Editing an antibody Fv against phosphoglycerate mutase

The target is phosphoglycerate mutase from Flavobacteriaceae: MKKVIIFILLFTASFYLQAQEDVATTYYFVRHAEKQVDGTRNPHLTEEGKARANKLGTMFKNEKIDVIYTTDYYRTKETASGIAVAMKMPEKLEPGSIFNITVKAYDPRDINLPQFLKETKGKRVVVVGHSNTTPNFVNSILGKKKYEQIDESVYGNVYIVTVIGDKAEATLFNID

The starting Fv, with VH and VL each numbered sequentially: VH: QVQLKESGPGLVAPSQSLSITCTVSGFSLTYADINWVRQPPGKGLEWLGMILSNGQTLYNSALKSRLSISKDNSKSQVFLKMNSLHTDDTARYYCARDGEFAIEYWGQGTTLTVSS VL: DIQMTQSPASLSASVGETVTITCRASGNINYYLAWYQQKQGKSPQLLVYYTRILQDGVPSRFSGSGSGTQYSLKINSLQPEDFGSYYCQHTLDYPTTFGGGTKLEIK

In silico complex, binder last:
Amino acid sequence: MKKVIIFILLFTASFYLQAQEDVATTYYFVRHAEKQVDGTRNPHLTEEGKARANKLGTMFKNEKIDVIYTTDYYRTKETASGIAVAMKMPEKLEPGSIFNITVKAYDPRDINLPQFLKETKGKRVVVVGHSNTTPNFVNSILGKKKYEQIDESVYGNVYIVTVIGDKAEATLFNID
Amino acid sequence: QVQLKESGPGLVAPSQSLSITCTVSGFSLTYADINWVRQPPGKGLEWLGMILSNGQTLYNSALKSRLSISKDNSKSQVFLKMNSLHTDDTARYYCARDGEFAIEYWGQGTTLTVSS
Amino acid sequence: DIQMTQSPASLSASVGETVTITCRASGNINYYLAWYQQKQGKSPQLLVYYTRILQDGVPSRFSGSGSGTQYSLKINSLQPEDFGSYYCQHTLDYPTTFGGGTKLEIK
């Protein structure tokens, strides 16, 4: 069993309470949805891409997602926003920020992994990135290279990463 | 395996036209943006232009009047044409696939010599 | 159009040394900068994209840095296979342009 939850039949409730300090953190890593081809490096989503963002949000609706992280690109922010809207997440802004409380930015060039793991500990988190940086982020959490760069035609990969204590494991699904 | 391979005439006379074919494998041109880059002997890299996955083309401003890029998705081929050749167009010509942030895969290149 | 000024044009160094190559853009390129290595007689290969992210398979002795108009590639503890030419490229917008190159030679 990969989770901290241990066979309880042999123990009392008081011992059970001590075992719960190792909380699980769950990440859902996705690439941005379909992007326009407009001759720029920062295109917006297509209508198909907006529909995919809604589909992802609908799929996560019952997963109790606490926060969404995104890079600072139109295609990733719009994917993140579409997921948040479809899940009906709160739209309150953080004090002194243009981001709402449920959608946060990260810089794929300078991921402070210890700080990221600390601030997400015990949460259920969606992370929106790119065909190359998304699997790299997953691999960095795992501490090994498990996943290659995503093919440019693939928009449906979902990397589920579970972190308990200092152990991490990942499973990959494709929704298409 | 992602691969790109350029083929061209090798030697062409001044004032004539160049046509170079880039044949790709391991990916679909319907999801890829392809650059053309040249390198004169002993000199640096010069971006010539590109064709996007949807067929839109972009060109180096200084060369735009002489360049034409096209493709045939079903044959997995991209074409570079250049008119009114000069000896200064002597170079190794590359096709190269773009990624999200930079050029990720390069062909081996093909040498064009423009000489009488 | 944004122009890239790369320096030095030529550099001699010994195995085990640390070297730095720089690129200056004529306008702010917002971290949209890549570095390529070209060994003699070979095609260029991507080393670094988006200022500092290493391409898969590139050794950690390579590092990129910079912001705005000023960017650098650092190579720690040079190995024999690191000698060759290096090019920066801005990828902010089109047309994209390359730096003039740096030829790194064994001393």

All structures and effects described here are computed predictions, and none has been checked by experiment.

Problem: What does VH Y31Q + VL Y31Q + VL I53D do to the starting design?

Solution: The candidate is expected to be a far weaker binder, so the start remains the parent sequence. Before the edits, VH Y31 rests against target S153, VL Y31 against target R109, and VL I53 against target P108 and R109. Afterward the Fv cannot be placed reliably. Replacing these packing groups with polar ones may be costly, but no single edit can be blamed.

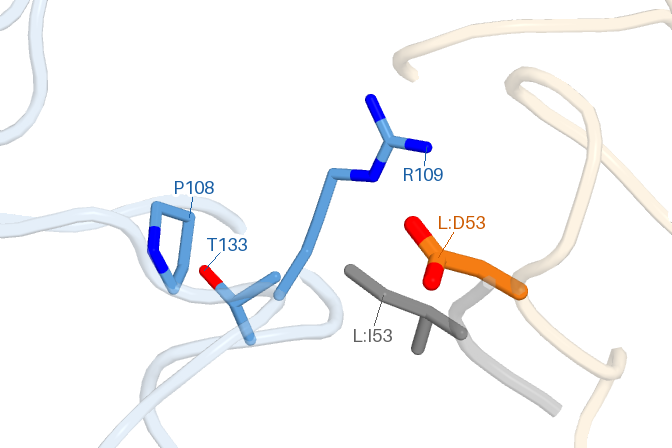
VL I53D near target P108, R109 and T133, with the old side chain gray, the new one orange and target residues blue. Throughout, dashed lines are the polar contacts of just the one model drawn; the text follows the consensus of the predictions, so the two can differ.

Problem: How does VH E100L + VL D56E + VL D93T fare?

Solution: The predicted effect is strongly negative. In the parent sequence, VH E100 forms salt bridges with target R31 and R75 and hydrogen bonds with target H32, H130 and S131. VL D56 pairs with target K145, while VL D93 only grazes target G39. Leucine cannot reproduce the glutamate's polar network, which makes VH E100L the likeliest cause, though the candidate yields no dependable structure to check.

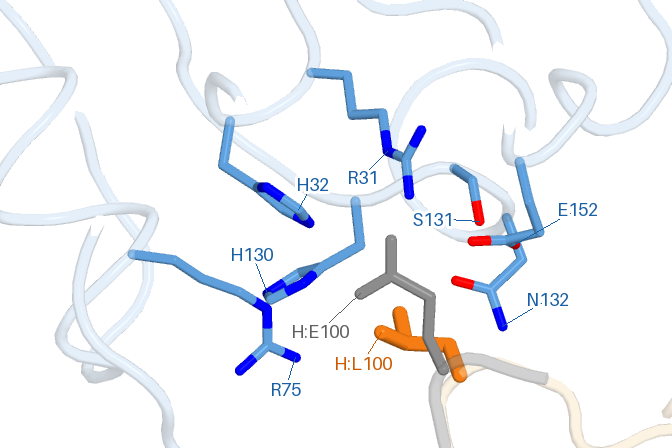
VH E100L laid onto the parent's pose, with target R31, H32, R75, H130, S131, N132 and E152.

Problem: What follows from VH A32N?

Solution: This candidate is predicted to bind more tightly and becomes the parent sequence. The alanine has no stable target contact, whereas the longer asparagine reaches target E152. Neighboring VH Y31 also gains contact with E152, although VH E100 stops packing against target S131. A polar amide plausibly suits the space beside this acidic residue.

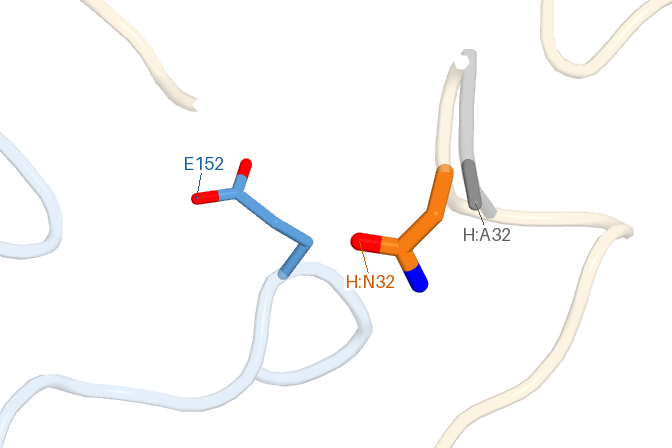
VH A32N beside target E152.

Problem: What is the effect of VL Y32E?

Solution: The edit is predicted to be advantageous and is carried forward. The tyrosine lies against target Y73; the glutamate keeps that contact and adds a hydrogen bond, as a carboxylate readily can with a phenolic hydroxyl. Elsewhere, VH F101 gains contact with target T133, VL Y94 with target T40, and VL D93 with the backbone of target R41. Together these gains appear to outweigh the bonds VH E100 loses to target R31 and S131.

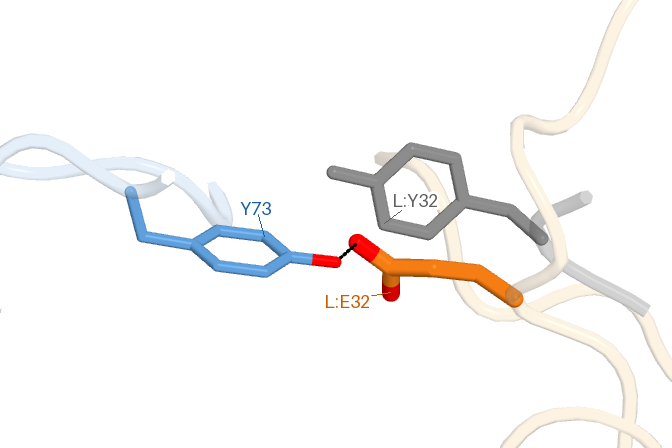
VL Y32E beside target Y73.

Problem: How does VL L92Y compare with the parent sequence?

Solution: Predicted binding is about the same, and the edit is not kept. Leucine and tyrosine both merely brush target R41, so the ring seems to add little. VH Y31 loses contact with target E152, and VH G99 and VL D93 lose hydrogen bonds to target R41, at no evident cost.

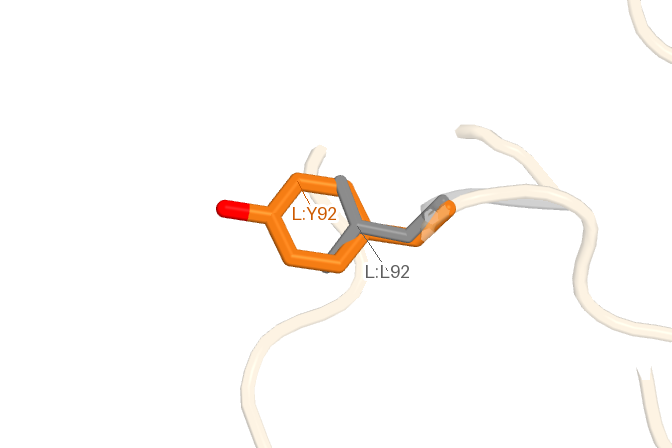
VL L92Y, with no target residue near enough to draw.

Problem: What happens with VL D93N?

Solution: The edit is predicted to be tolerated without any gain, so the parent sequence stands. The aspartate hydrogen bonds to the backbone of target R41, while the neutral asparagine hardly reaches that residue. This suggests that neither the bond nor the charge contributes much.

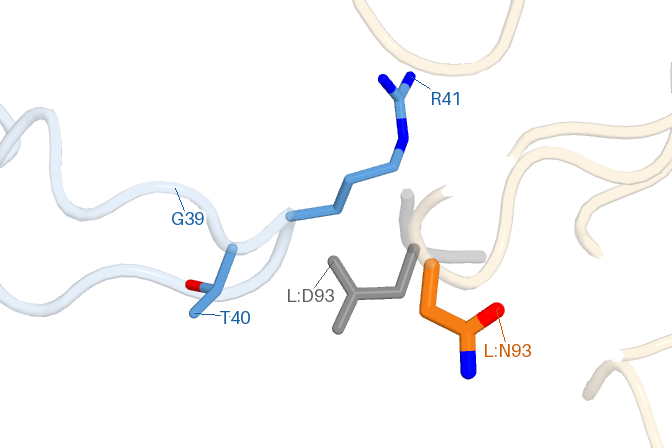
VL D93N near target G39, T40 and R41.

Problem: What comes of VH N54F + VL Y31H + VL L92P?

Solution: The candidate is predicted to bind far more weakly, with no reliable placement on the target. In the parent sequence, VH N54 touches target V37 and hydrogen bonds to its backbone, which a phenylalanine side chain cannot do. VL Y31 lies against target R109. VL L92 has little target contact, but proline could distort its loop. These possible causes cannot be separated.

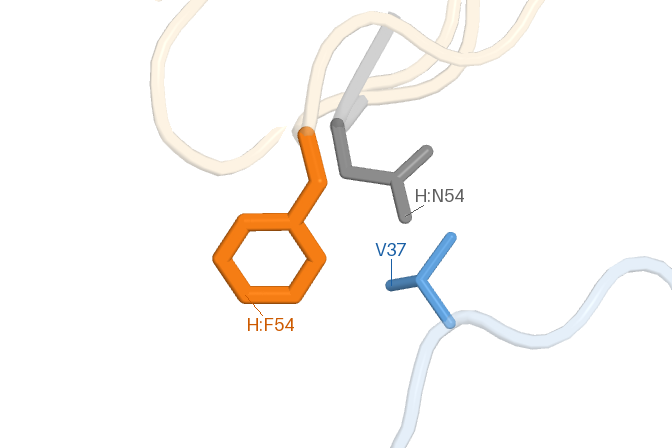
VH N54F beside target V37.

Problem: What does VH S53T change?

Solution: The predicted effect is neutral, and serine stays. Both residues only skim target V37, so the extra methyl group apparently finds nothing useful to cover. The VH G99 backbone and VL T96 lose contacts with target R41 without an apparent penalty.

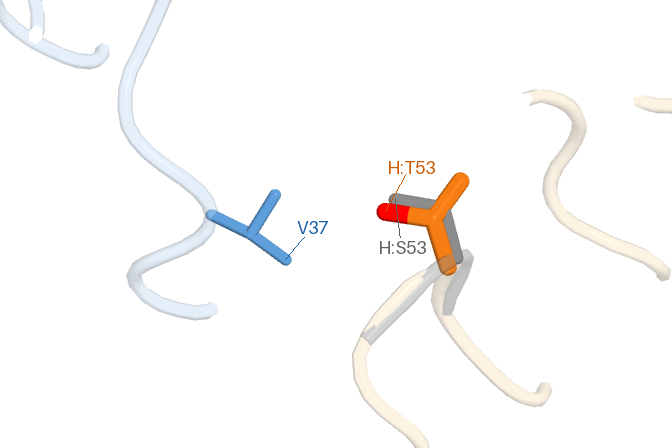
VH S53T near target V37.

Problem: How does VH Y31I + VH E104V + VL Y94D perform?

Solution: The combination is predicted to be highly damaging. VH I31 retains the contacts with target E152 and S153, but VH V104 loses the glutamate's hydrogen bond to target Q149. VL D94 forms a salt bridge with target R41, replacing a tyrosine that hydrogen bonds to it and lies across target G39, T40 and R41. Backbone bonds from VH G99 and VL T91 to R41 also disappear, as does VH N32's contact with E152. The new charge pair seems unable to repay these losses.

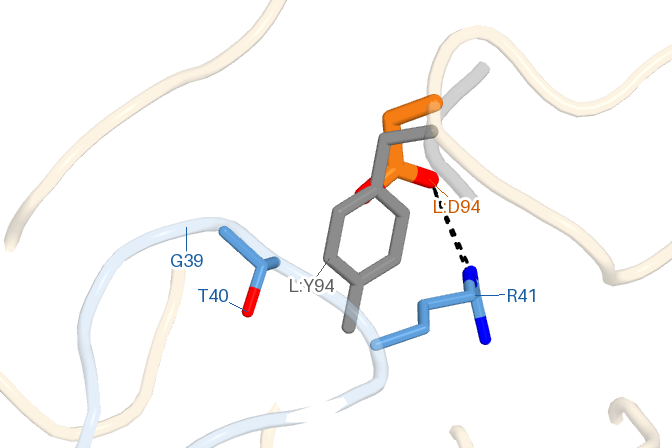
VL Y94D with target G39, T40 and R41.

Problem: What is the result of VH F101G?

Solution: This candidate is expected to be a weaker binder. The phenylalanine sits against target Y73, H130 and T133, whereas glycine has only a glancing contact with target R41. VL Y50 also loses its hydrogen bond to target Y73 and its contact with target P108. New hydrogen bonds, from the VL N30 backbone to target R109 and from VL Y49 to target N136, do not compensate. The ring probably both fills this site and steadies nearby contacts.

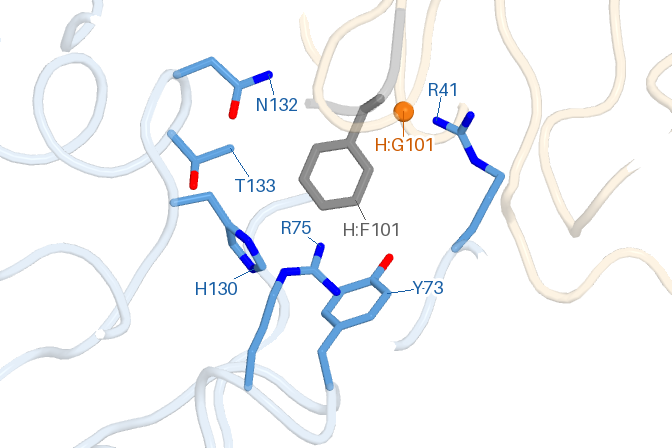
VH F101G among target R41, Y73, R75, H130, N132 and T133.

Problem: Where does VH Y31Q + VL T91G + VL L92W lead?

Solution: The predicted effect is negative. VH Q31 still meets target S153, but both it and VH N32 lose touch with target E152. VL G91 preserves the backbone hydrogen bond to target R41, and VL W92, like leucine, scarcely meets that residue. VH G99 and VL D93 lose their bonds to R41, as they do harmlessly with VL L92Y. Reduced packing at E152 is therefore a plausible cause, though no edit is isolated.

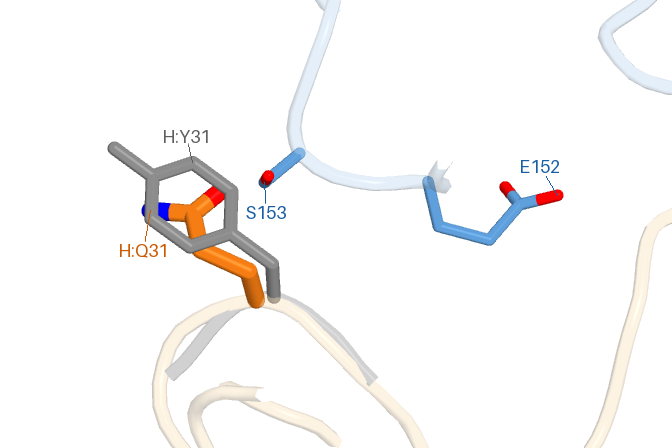
VH Y31Q beside target E152 and S153.

Problem: What happens with VH Q56M + VL R52A + VL L92Y?

Solution: The candidate is expected to be a stronger binder, and all three edits enter the parent sequence. VH Q56 only skirts target V37, D38 and G39, while the flexible methionine settles against D38. VL A52 gives up the arginine's packing against target R109 and its bond to that backbone, but also removes a positive charge beside another. VL Y92 remains marginal to target R41, and the VH G99 and VL D93 bonds are again lost. Since VL L92Y alone is neutral, the gain probably involves one or both of the other edits.

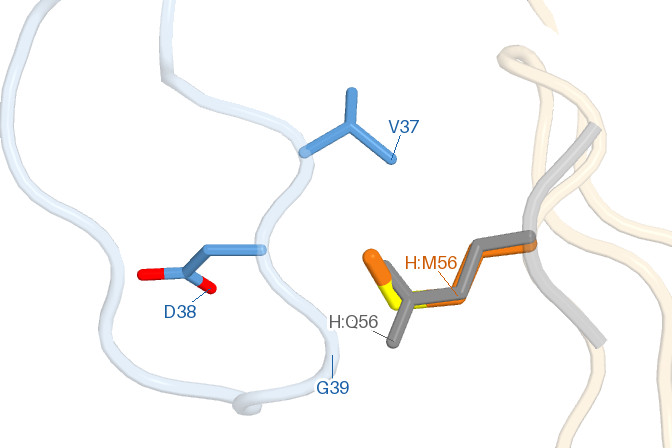
VH Q56M with target V37, D38 and G39.

Problem: How does VH L52H + VH F101K + VL Y92A fare?

Solution: Binding is predicted to be far weaker, and the Fv sits differently on the target. VH H52 loses the leucine's contact with target V37, and VL A92 has no stable contact. VH K101 leaves the ring's site at target Y73, H130 and T133, lying instead against target E78 and near the like charge of target K50. Together with VH F101G, this suggests the ring matters, although the accompanying edits may contribute.

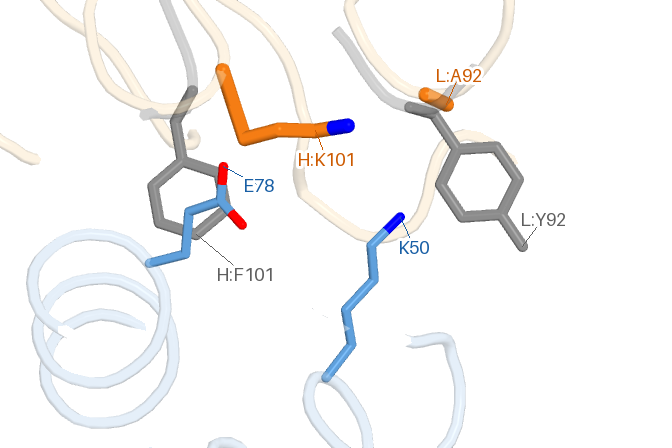
VH F101K + VL Y92A, with the old binder laid onto the new pose, near target K50 and E78.

Problem: What does VL Y31G do?

Solution: It is predicted to be tolerated, with essentially no change, and is not adopted. Glycine gives up most of the tyrosine's contact with target R109, and VL I53 stops packing there too. This ring thus appears dispensable, so its loss alone is unlikely to explain the candidates containing VL Y31Q or VL Y31H.

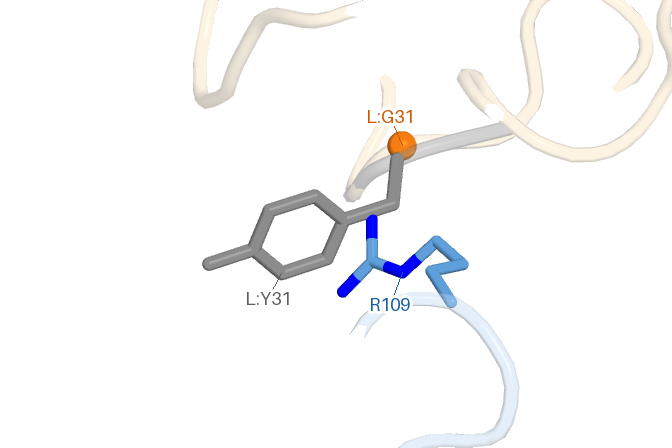
VL Y31G beside target R109.

Problem: What is the effect of VH N54W + VL Y50V + VL Y94T?

Solution: These edits are predicted to be severely damaging, and no trustworthy complex emerges. In the parent sequence, VH N54 bonds to the backbone of target V37, VL Y50 covers target P108 and R109, and VL Y94 spans target G39 to R41. Tryptophan may crowd its site, while valine and threonine may be too short for theirs, but each edit's share is unknown.

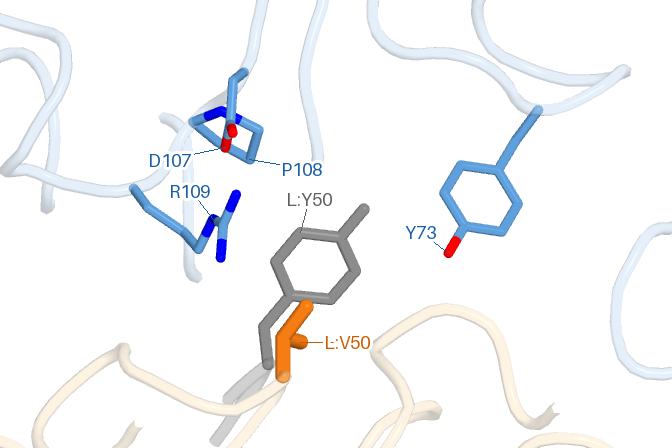
VL Y50V laid onto the parent's pose, with target Y73, D107, P108 and R109.

The best design carries VH A32N + VH Q56M + VL Y32E + VL R52A + VL L92Y. It has a confidently modelled interface and is predicted to bind far more tightly than the start.

Its sequence is: VH: QVQLKESGPGLVAPSQSLSITCTVSGFSLTYNDINWVRQPPGKGLEWLGMILSNGMTLYNSALKSRLSISKDNSKSQVFLKMNSLHTDDTARYYCARDGEFAIEYWGQGTTLTVSS VL: DIQMTQSPASLSASVGETVTITCRASGNINYELAWYQQKQGKSPQLLVYYTAILQDGVPSRFSGSGSGTQYSLKINSLQPEDFGSYYCQHTYDYPTTFGGGTKLEIK

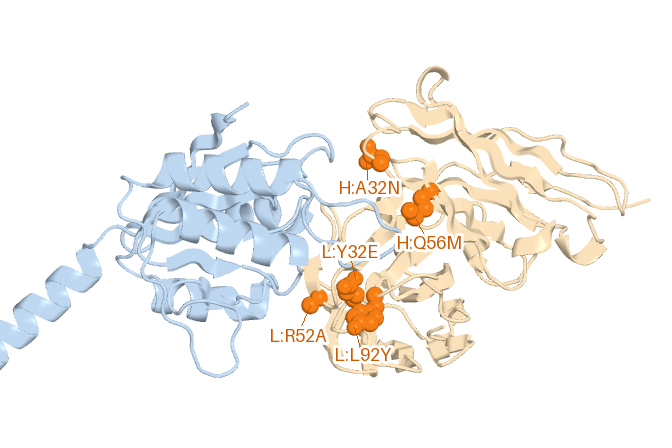
The whole final complex, with the target pale blue, the binder pale orange and side chains that differ from the start as orange spheres.

Against this target, the predictions favor aromatic packing surrounded by well-placed polar groups. Single edits give the clearest evidence: phenylalanine at VH 101 against target Y73, H130 and T133, glutamate at VL 32 bonding to target Y73, and asparagine at VH 32 reaching target E152. VH M56 and VL A52 are supported only in combination.

More tentatively, the predictions favor an acid at VH 100 for target R75, a small amide at VH 54 for the target V37 backbone, a hydrogen-bonding residue at VH 104 for target Q149, and tyrosines at VL 50 and VL 94 for the target loops around R109 and R41. VH D98 also pairs with target R41, though no edit tests it.

VH 53 and VL 31, 92 and 93 each accept the single edit tried there with little predicted change. The predictions argue against removing the VH 101 ring, and against replacing several established polar or aromatic contacts at once, even when a new salt bridge forms in return.